Student: The target is a DUF952 domain-containing protein from Actinomycetota, possibly just one domain of it: MTSSPAPLLHICDQAEVERFKQSKQSKHSKQGYTAADQDAVGFMHLSTPDLVLIPANNYYLGRSDLVLLVIEQGLLNSELRWELGVPAEDELLFPHLYGPLNADAVTQVISFPCDEDGRFFLPEQLVGFCS

The starting design is a 66-residue minibinder: PSVDELSPEMREILADVLEEHRELRGGGMEMHNADTLLYRKVEAQIPREQVPDLNLAFMVLRDIVQ

Structure prediction before any mutation:
């Protein structure tokens, strides 16, 4: 379990998943996928199995339409920076992707459910990567 | 903490970025992205050697936008 590096994660809704699938199919798009508002923000929000519940429960509470894009860091084409998250609690650093997400780096798309109170829990597939 | 604990200069910075945040939210930007821009703009305007001021500003912002 601990011999492989932990994946990166992107919290994604149904509309974003459809845009990702469309970008994957385009022969003329070598740039990859960019999230809604990414031009304004300057990066795509990524996370790790240890961190992902923080933005999930702070910003997505009660959402039933979410998935996680599971990303292999070594396959990313765009610059990855580790920066303070939002809110900047505990000085935790989150991975931010400065540029498009190349489809080759996404290895899985998995369900991201919440419980009856609307709080998120880590999918079973990811539990082995937590510290 | 309250806005009254901030310097006049810092209060002006916060007022400007909060107005932009309100406009972005009104235009449909999702909260995570709008909050991210808010914090990044504040961070860009406070000198790095003033970490306690930055932390205070972030705490005040959290109370306002929550």
């Amino acid at each position: 379990m601990t011999s492989s590096p932990a994946p990166l994660l992107h919290i994604c809704d149904q509309a974003e998943v459809e845009r990702f699938k469309q970008s994957k199919q385009s022969k003329h798009s070598k740039q990859g996928y960019t999230a809604a508002d990414q031009d304004a923000v300057g990066f795509m929000h990524l996370s790790t199995p240890d961190l992902v519940l923080i933005p999930a429960n702070n910003y997505y509470l009660g959402r039933s339409d979410l998935v996680l894009l599971v990303i292999e860091q070594g396959l990313l084409n765009s610059e990855l920076r580790w920066e303070l998250g939002v809110p900047a609690e505990d000085e935790l650093l989150f991975p931010h992707l400065y540029g498009p997400l190349n489809a080759d780096a996404v290895t899985q798309v998995i369900s991201f459910p919440c419980d009856e109170d609307g709080r998120f829990f880590l999918p079973e597939q990811l539990v082995g990567f937590c510290s | 903490p309250s806005v009254d604990e901030l310097s006049p200069e810092m209060r002006e910075i916060l007022a400007d970025v909060l107005e932009e945040h309100r406009e972005l939210r009104g235009g449909g930007m999702e909260m995570h992205n709008a909050d991210t821009l808010l914090y990044r703009k504040v961070e860009a305007q406070i000198p790095r050697e003033q970490v306690p001021d930055l932390n205070l500003a972030f705490m005040v912002l959290r109370d306002i936008v929550q």

Where do they meet?

Tutor: Every structure and binding outcome here is computed, not measured. The binder's second helix supplies most contacts. Its Met31, His32 and Asp35 meet target Tyr59, its Thr36 lies against target Phe43, His45 and Val86, and its Arg40 pairs with target Glu83. The binder's third helix reaches a target loop at Ala88 and Glu89.

Student: Is T36F predicted to improve binding, or is it a liability?

Tutor: It improves predicted binding and is carried forward. Binder Phe36 keeps threonine's contacts and adds target Val41, so the ring may cover this largely nonpolar patch more fully. Elsewhere, binder Glu30, Asn55 and Arg62 gain contacts while Asp35 and Arg40 lose polar bonds, so the benefit may not be purely local.

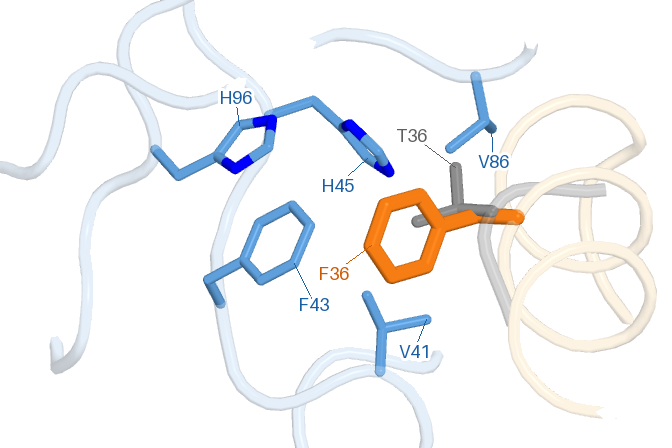
T36F, with the old side chain gray, the new one orange, and target Val41, Phe43, His45, Val86 and His96 blue. In every panel, a dashed line is a polar contact in that particular model; the text goes by what most predictions agree on, which may be fewer bonds.

Student: Would you estimate that D4E improves, impairs or maintains binding?

Tutor: It likely impairs it greatly, by the prediction. Neither acid at this binder loop position touches the target consistently. Binder Leu37 loses target Ala40 and binder Asn55 loses target Pro87, but the contacts don't explain how the replacement causes that.

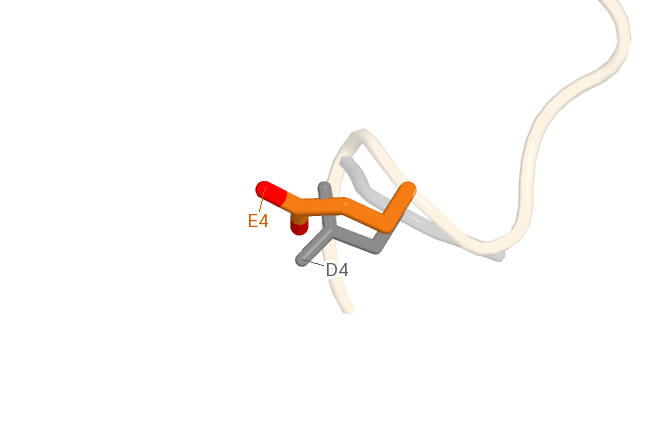
D4E, with no target residue near enough to show.

Student: Which label fits D35S: beneficial, detrimental or neutral?

Tutor: Strongly detrimental to predicted binding. Asp35, in the binder's second helix, rests against target Tyr59, and with serine the binder has no reliable placement. The shorter, uncharged side chain may offer too little support in this particular sequence.

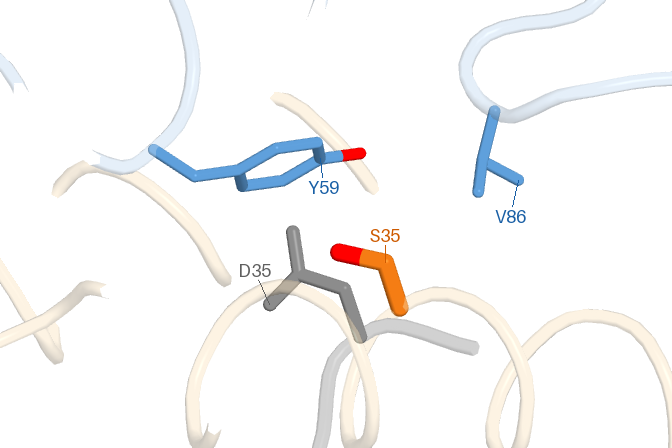
D35S beside target Tyr59 and Val86.

Student: Is the binder worse after D35S/V51I/M59R than the best design so far?

Tutor: Yes, it is predicted to bind far worse, with no trustworthy bound arrangement. Beforehand, binder Asp35 meets target Tyr59, and in the binder's third helix Met59 meets target Glu89 while Val51 has no regular partner. D35S alone could account for the loss, and the other replacements don't rescue it.

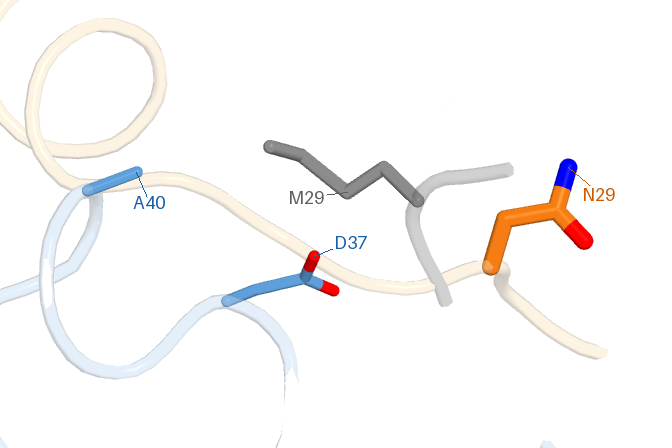
M29N near target Asp37 and Ala40.

Student: That question skips M29N, which comes before the triple replacement. How does it compare?

Tutor: It too is predicted to bind far worse than the T36F design. Met29, in the loop before the binder's second helix, lies against target Asp37. With asparagine no dependable complex emerges, perhaps because a short amide cannot reproduce the packing of methionine's long, nonpolar chain. The triple replacement then starts afresh from the T36F design, and neither change is kept.

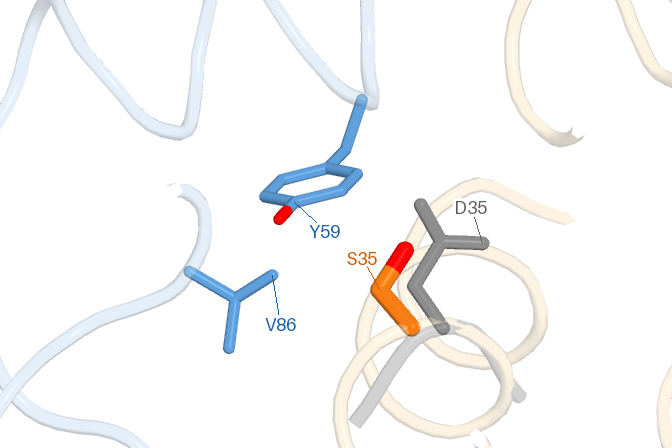
D35S within D35S/V51I/M59R, beside target Tyr59 and Val86.

Student: Would you expect M59R alone to improve, impair or maintain binding?

Tutor: It is expected to maintain it, and is not kept. Binder Met59 leans on target Glu89, whereas arginine only grazes it. Opposite charges in the same neighborhood do not guarantee a salt bridge.

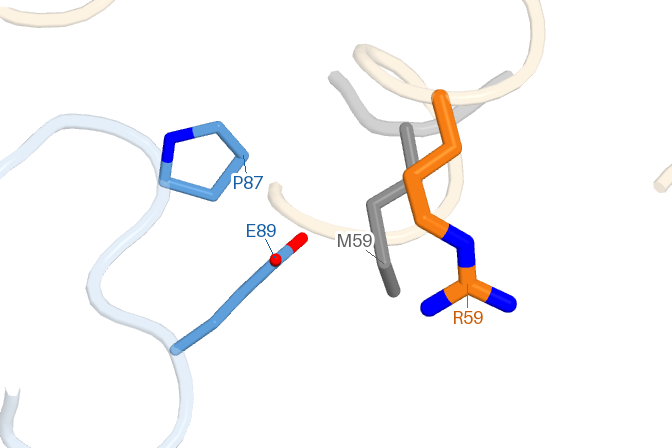
M59R near target Pro87 and Glu89.

Student: Is P47S beneficial, detrimental or neutral?

Tutor: Beneficial in the prediction, so it joins T36F in the best design so far. Neither proline nor serine at this binder loop position has a lasting target contact, so the contacts leave the gain unexplained. Serine allows more backbone freedom, which might help the helices settle.

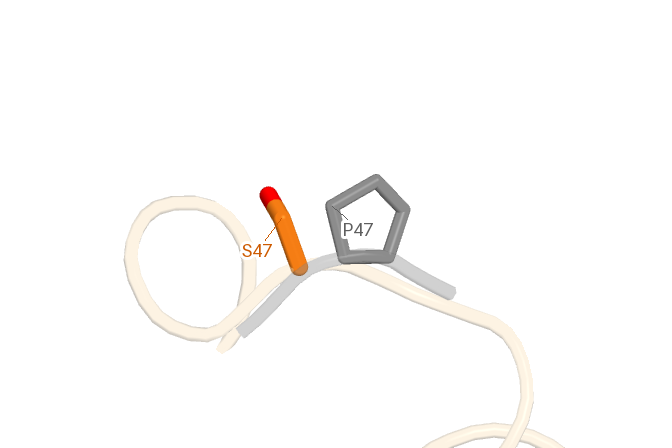
P47S, with no target residue within drawing range.

Student: Does E30Y/M59R/R62N make a worse binder than that?

Tutor: Yes, predicted binding is much worse, and the docking becomes uncertain. Before the change, binder Glu30 hydrogen-bonds through its loop backbone to target Asp37, while binder Met59 and Arg62 touch target Glu89 and Asn58. M59R is about neutral alone, which casts suspicion on the other two without separating them.

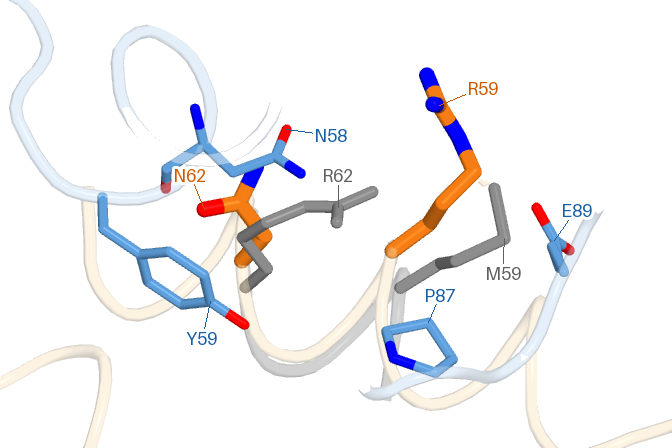
R62N and M59R with target Asn58, Tyr59, Pro87 and Glu89.

Student: Does L37E improve binding, or is it a liability?

Tutor: It's a large predicted liability, leaving no convincing binding mode. Leu37, in the binder's second helix, covers target Ala40 and Val41. Those nonpolar side chains probably cannot repay a carboxylate for the water it would give up.

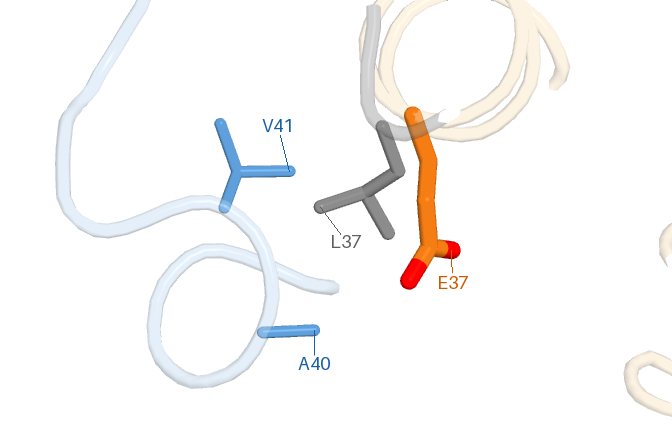
L37E facing target Ala40 and Val41.

Student: What is your estimate for D35S/F36T/D53E: improved, impaired or maintained binding?

Tutor: Improved, according to the prediction, and all three are carried forward. The restored binder Thr36 keeps target Val41, Phe43 and His45, gives up Val86, and hydrogen-bonds to His45, which phenylalanine's side chain cannot do. Binder Ser35 still touches target Tyr59, without the hydrogen bond Asp35 makes in the preceding best design. Position 53, in the binder's third helix, has no consistent target contact either way. Binder His32 also gains target Tyr60, and binder Arg40 gains target Phe43.

D35S is very damaging on its own beside Phe36, so its effect appears to depend on the surrounding sequence. No single replacement can take the credit here.

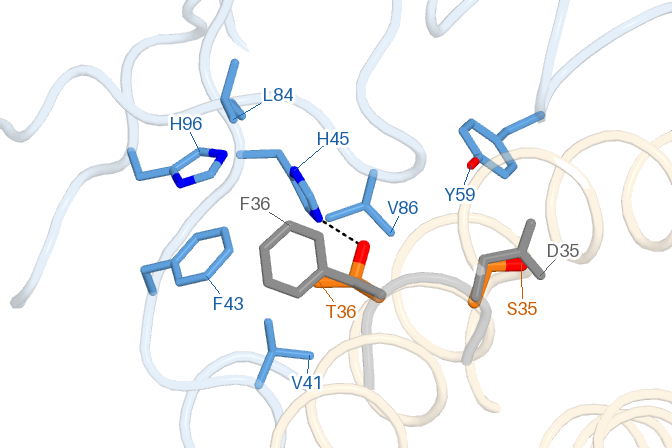
F36T and D35S among target Val41, Phe43, His45, Tyr59 and Val86.

Student: How would you label E30F: beneficial, detrimental or neutral?

Tutor: Severely detrimental to modelled binding. Binder Glu30 sits near the like charge of target Asp13, but it also forms a salt bridge with target Arg63 and a backbone hydrogen bond to Asp37. With phenylalanine the binder cannot be placed reliably, suggesting that a nonpolar ring suits this charged area poorly.

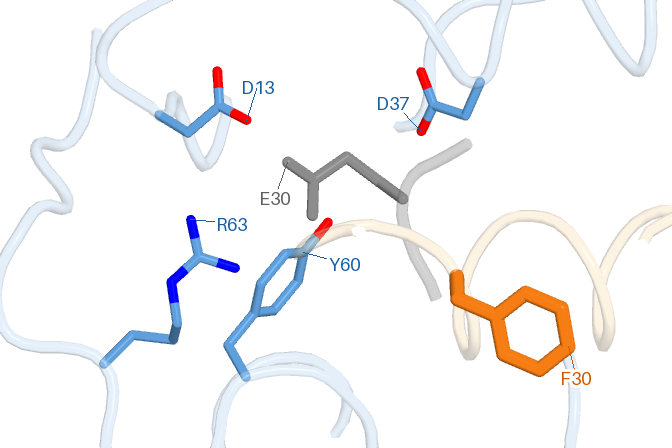
E30F with target Asp13, Asp37, Tyr60 and Arg63.

Student: After H32T, is binding worse than in the best design so far?

Tutor: Yes, it is predicted to be far worse. His32, in the binder's second helix, nestles among target His45, Tyr59 and Tyr60. Threonine yields no well-defined complex, plausibly because a short, branched side chain cannot span those rings.

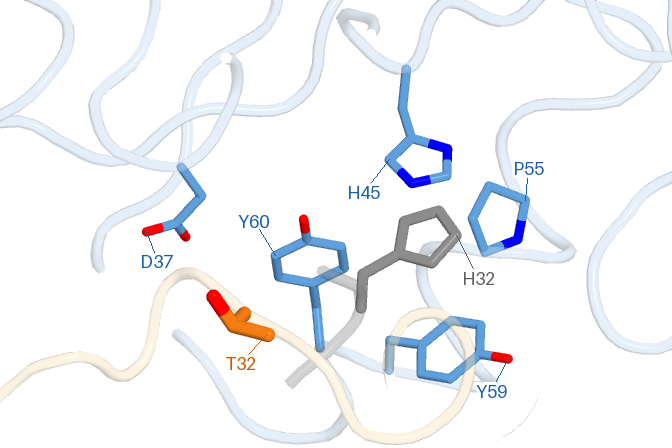
H32T near target Asp37, His45, Pro55, Tyr59 and Tyr60.

Student: Is H32F an improvement or a liability?

Tutor: A major predicted liability, again with no dependable placement. Phenylalanine offers target His45, Tyr59 and Tyr60 a ring, so aromatic character alone seems insufficient. Histidine's particular size or its polar nitrogens may matter.

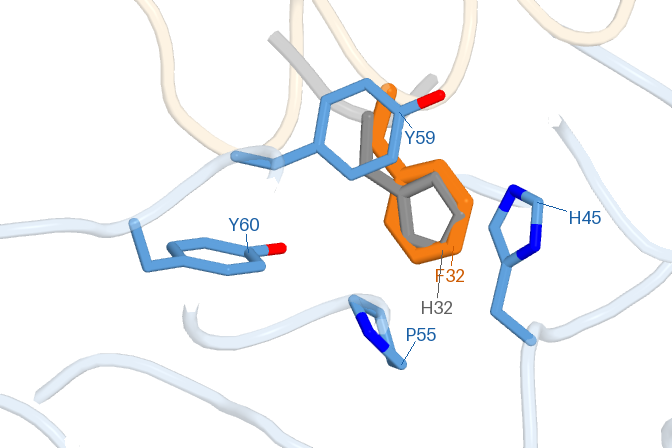
H32F beside target His45, Pro55, Tyr59 and Tyr60.

Student: Is R40D likely to improve, impair or maintain binding?

Tutor: It is expected to impair it sharply. Arg40, in the binder's second helix, lies along target Phe43 and forms a salt bridge with Glu83. Aspartate leaves the bound arrangement unresolved, presumably because it lacks the reach and brings a negative charge toward another acid.

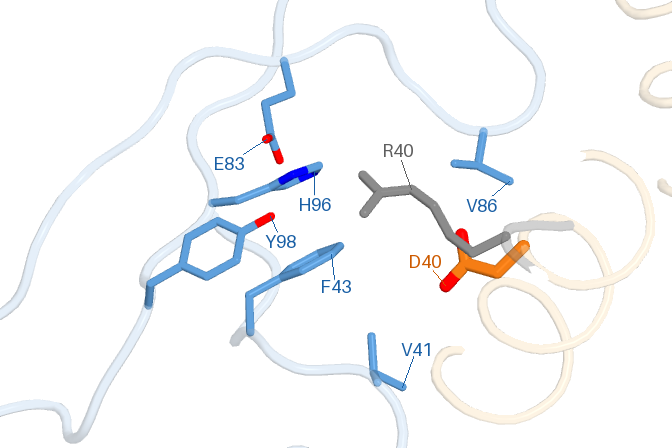
R40D with target Val41, Phe43, Glu83 and Tyr98.

Student: Choose a label for L37K/N55H/R62Q: beneficial, detrimental or neutral.

Tutor: Highly detrimental in the prediction, and the binder shifts on the target. Binder Leu37 rests on target Ala40, whereas lysine only brushes Ala40 and Val41. In the binder's third helix, His55 touches target Leu84 and Ala88 but lacks asparagine's Pro87 contact and its hydrogen bond to the Ala88 backbone. Binder Gln62 meets target Pro87, giving up arginine's Asn58 contact and Glu89 salt bridge. Any of these losses could contribute.

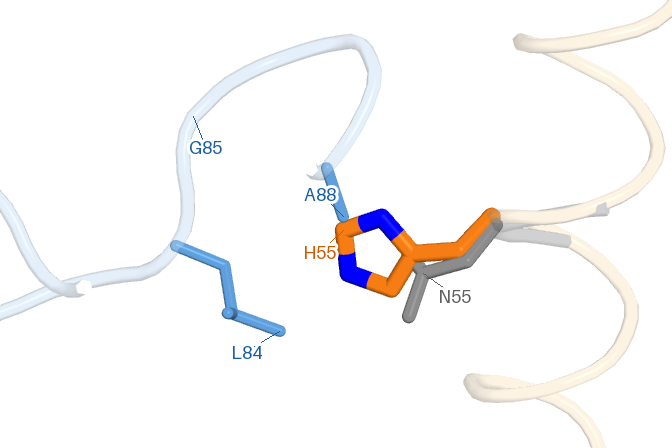
N55H near target Leu84, Gly85 and Ala88.

Student: Does M29K leave the binder worse than the best design so far?

Tutor: Yes, computed binding is far worse, even though binder Lys29 replaces methionine's packing against target Asp37 with salt bridges to Glu16 and Asp37. Other contacts appear too, but binder Glu30 loses its backbone bond to target Asp37 and its salt bridge with Arg63. The new pairings may pull the loop out of a more favorable arrangement.

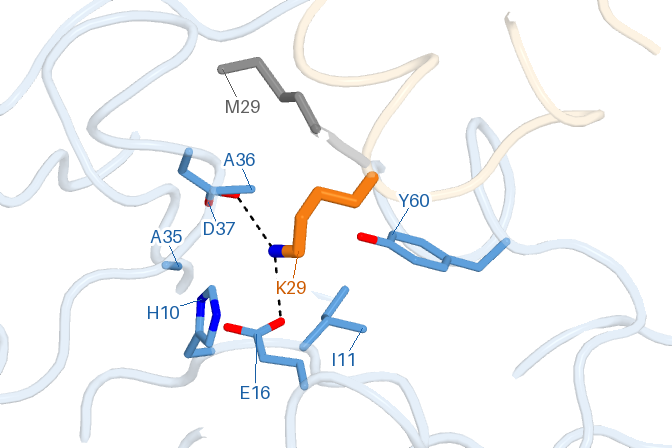
M29K with target Glu16, Ala36, Asp37 and Tyr60.

Student: Does R22Y/E30Q/S35M improve binding, or is it a liability?

Tutor: It's a large liability for predicted binding. Position 22, in the binder's first helix, has no regular target partner before or after. Binder Gln30 keeps the backbone bond to target Asp37 and hydrogen-bonds to Asp13, but loses the Arg63 salt bridge. Binder Met35 touches target Tyr59, as serine does. The lost charge pair or the added bulk may be responsible, but neither is tested alone.

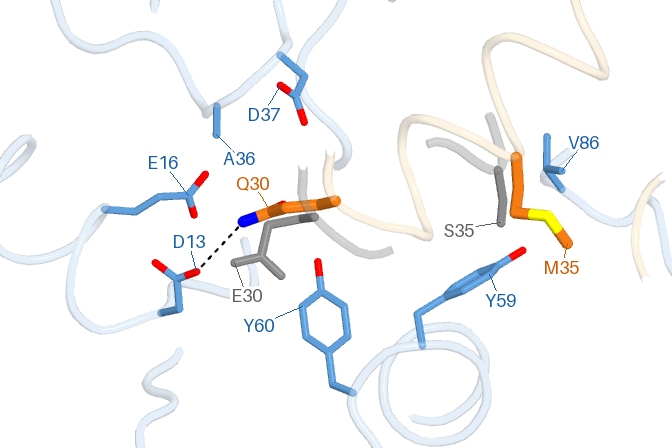
E30Q and S35M with target Asp13, Asp37, Tyr59, Tyr60 and Val86.

Student: Which design is best overall?

Tutor: The one carrying D35S/P47S/D53E relative to the start, with threonine back at position 36. It is predicted to bind far better than the starting design, with a confidently modelled interface: PSVDELSPEMREILADVLEEHRELRGGGMEMHNASTLLYRKVEAQISREQVPELNLAFMVLRDIVQ

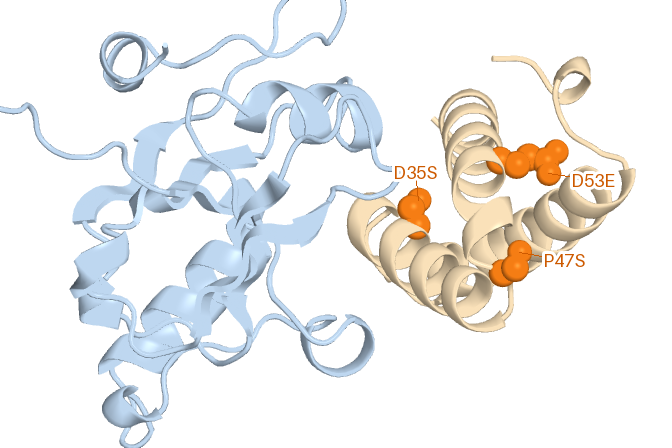
The whole final complex, with the target pale blue, the binder pale orange and side chains that differ from the start as orange spheres.

Student: So what does this target want from a binder?

Tutor: The predictions favor a central helix with His32 among target His45, Tyr59 and Tyr60, nonpolar Leu37 at target Ala40, and long, positive Arg40 reaching target Phe43 and Glu83. Binder positions 35 and 36 seem best chosen together, with serine and threonine in the top design.

In the preceding binder loop, they favor Met29 against target Asp37 and acidic Glu30 beside target Arg63. Binder Asn55 and Arg62 hold the target loop from Pro87 to Glu89, though the evidence for them comes only from combined replacements.

They disfavor charge at binder position 37, an acid at 40, threonine or phenylalanine at 32, an aromatic ring at 30, and asparagine or lysine at 29, even when the lysine adds salt bridges.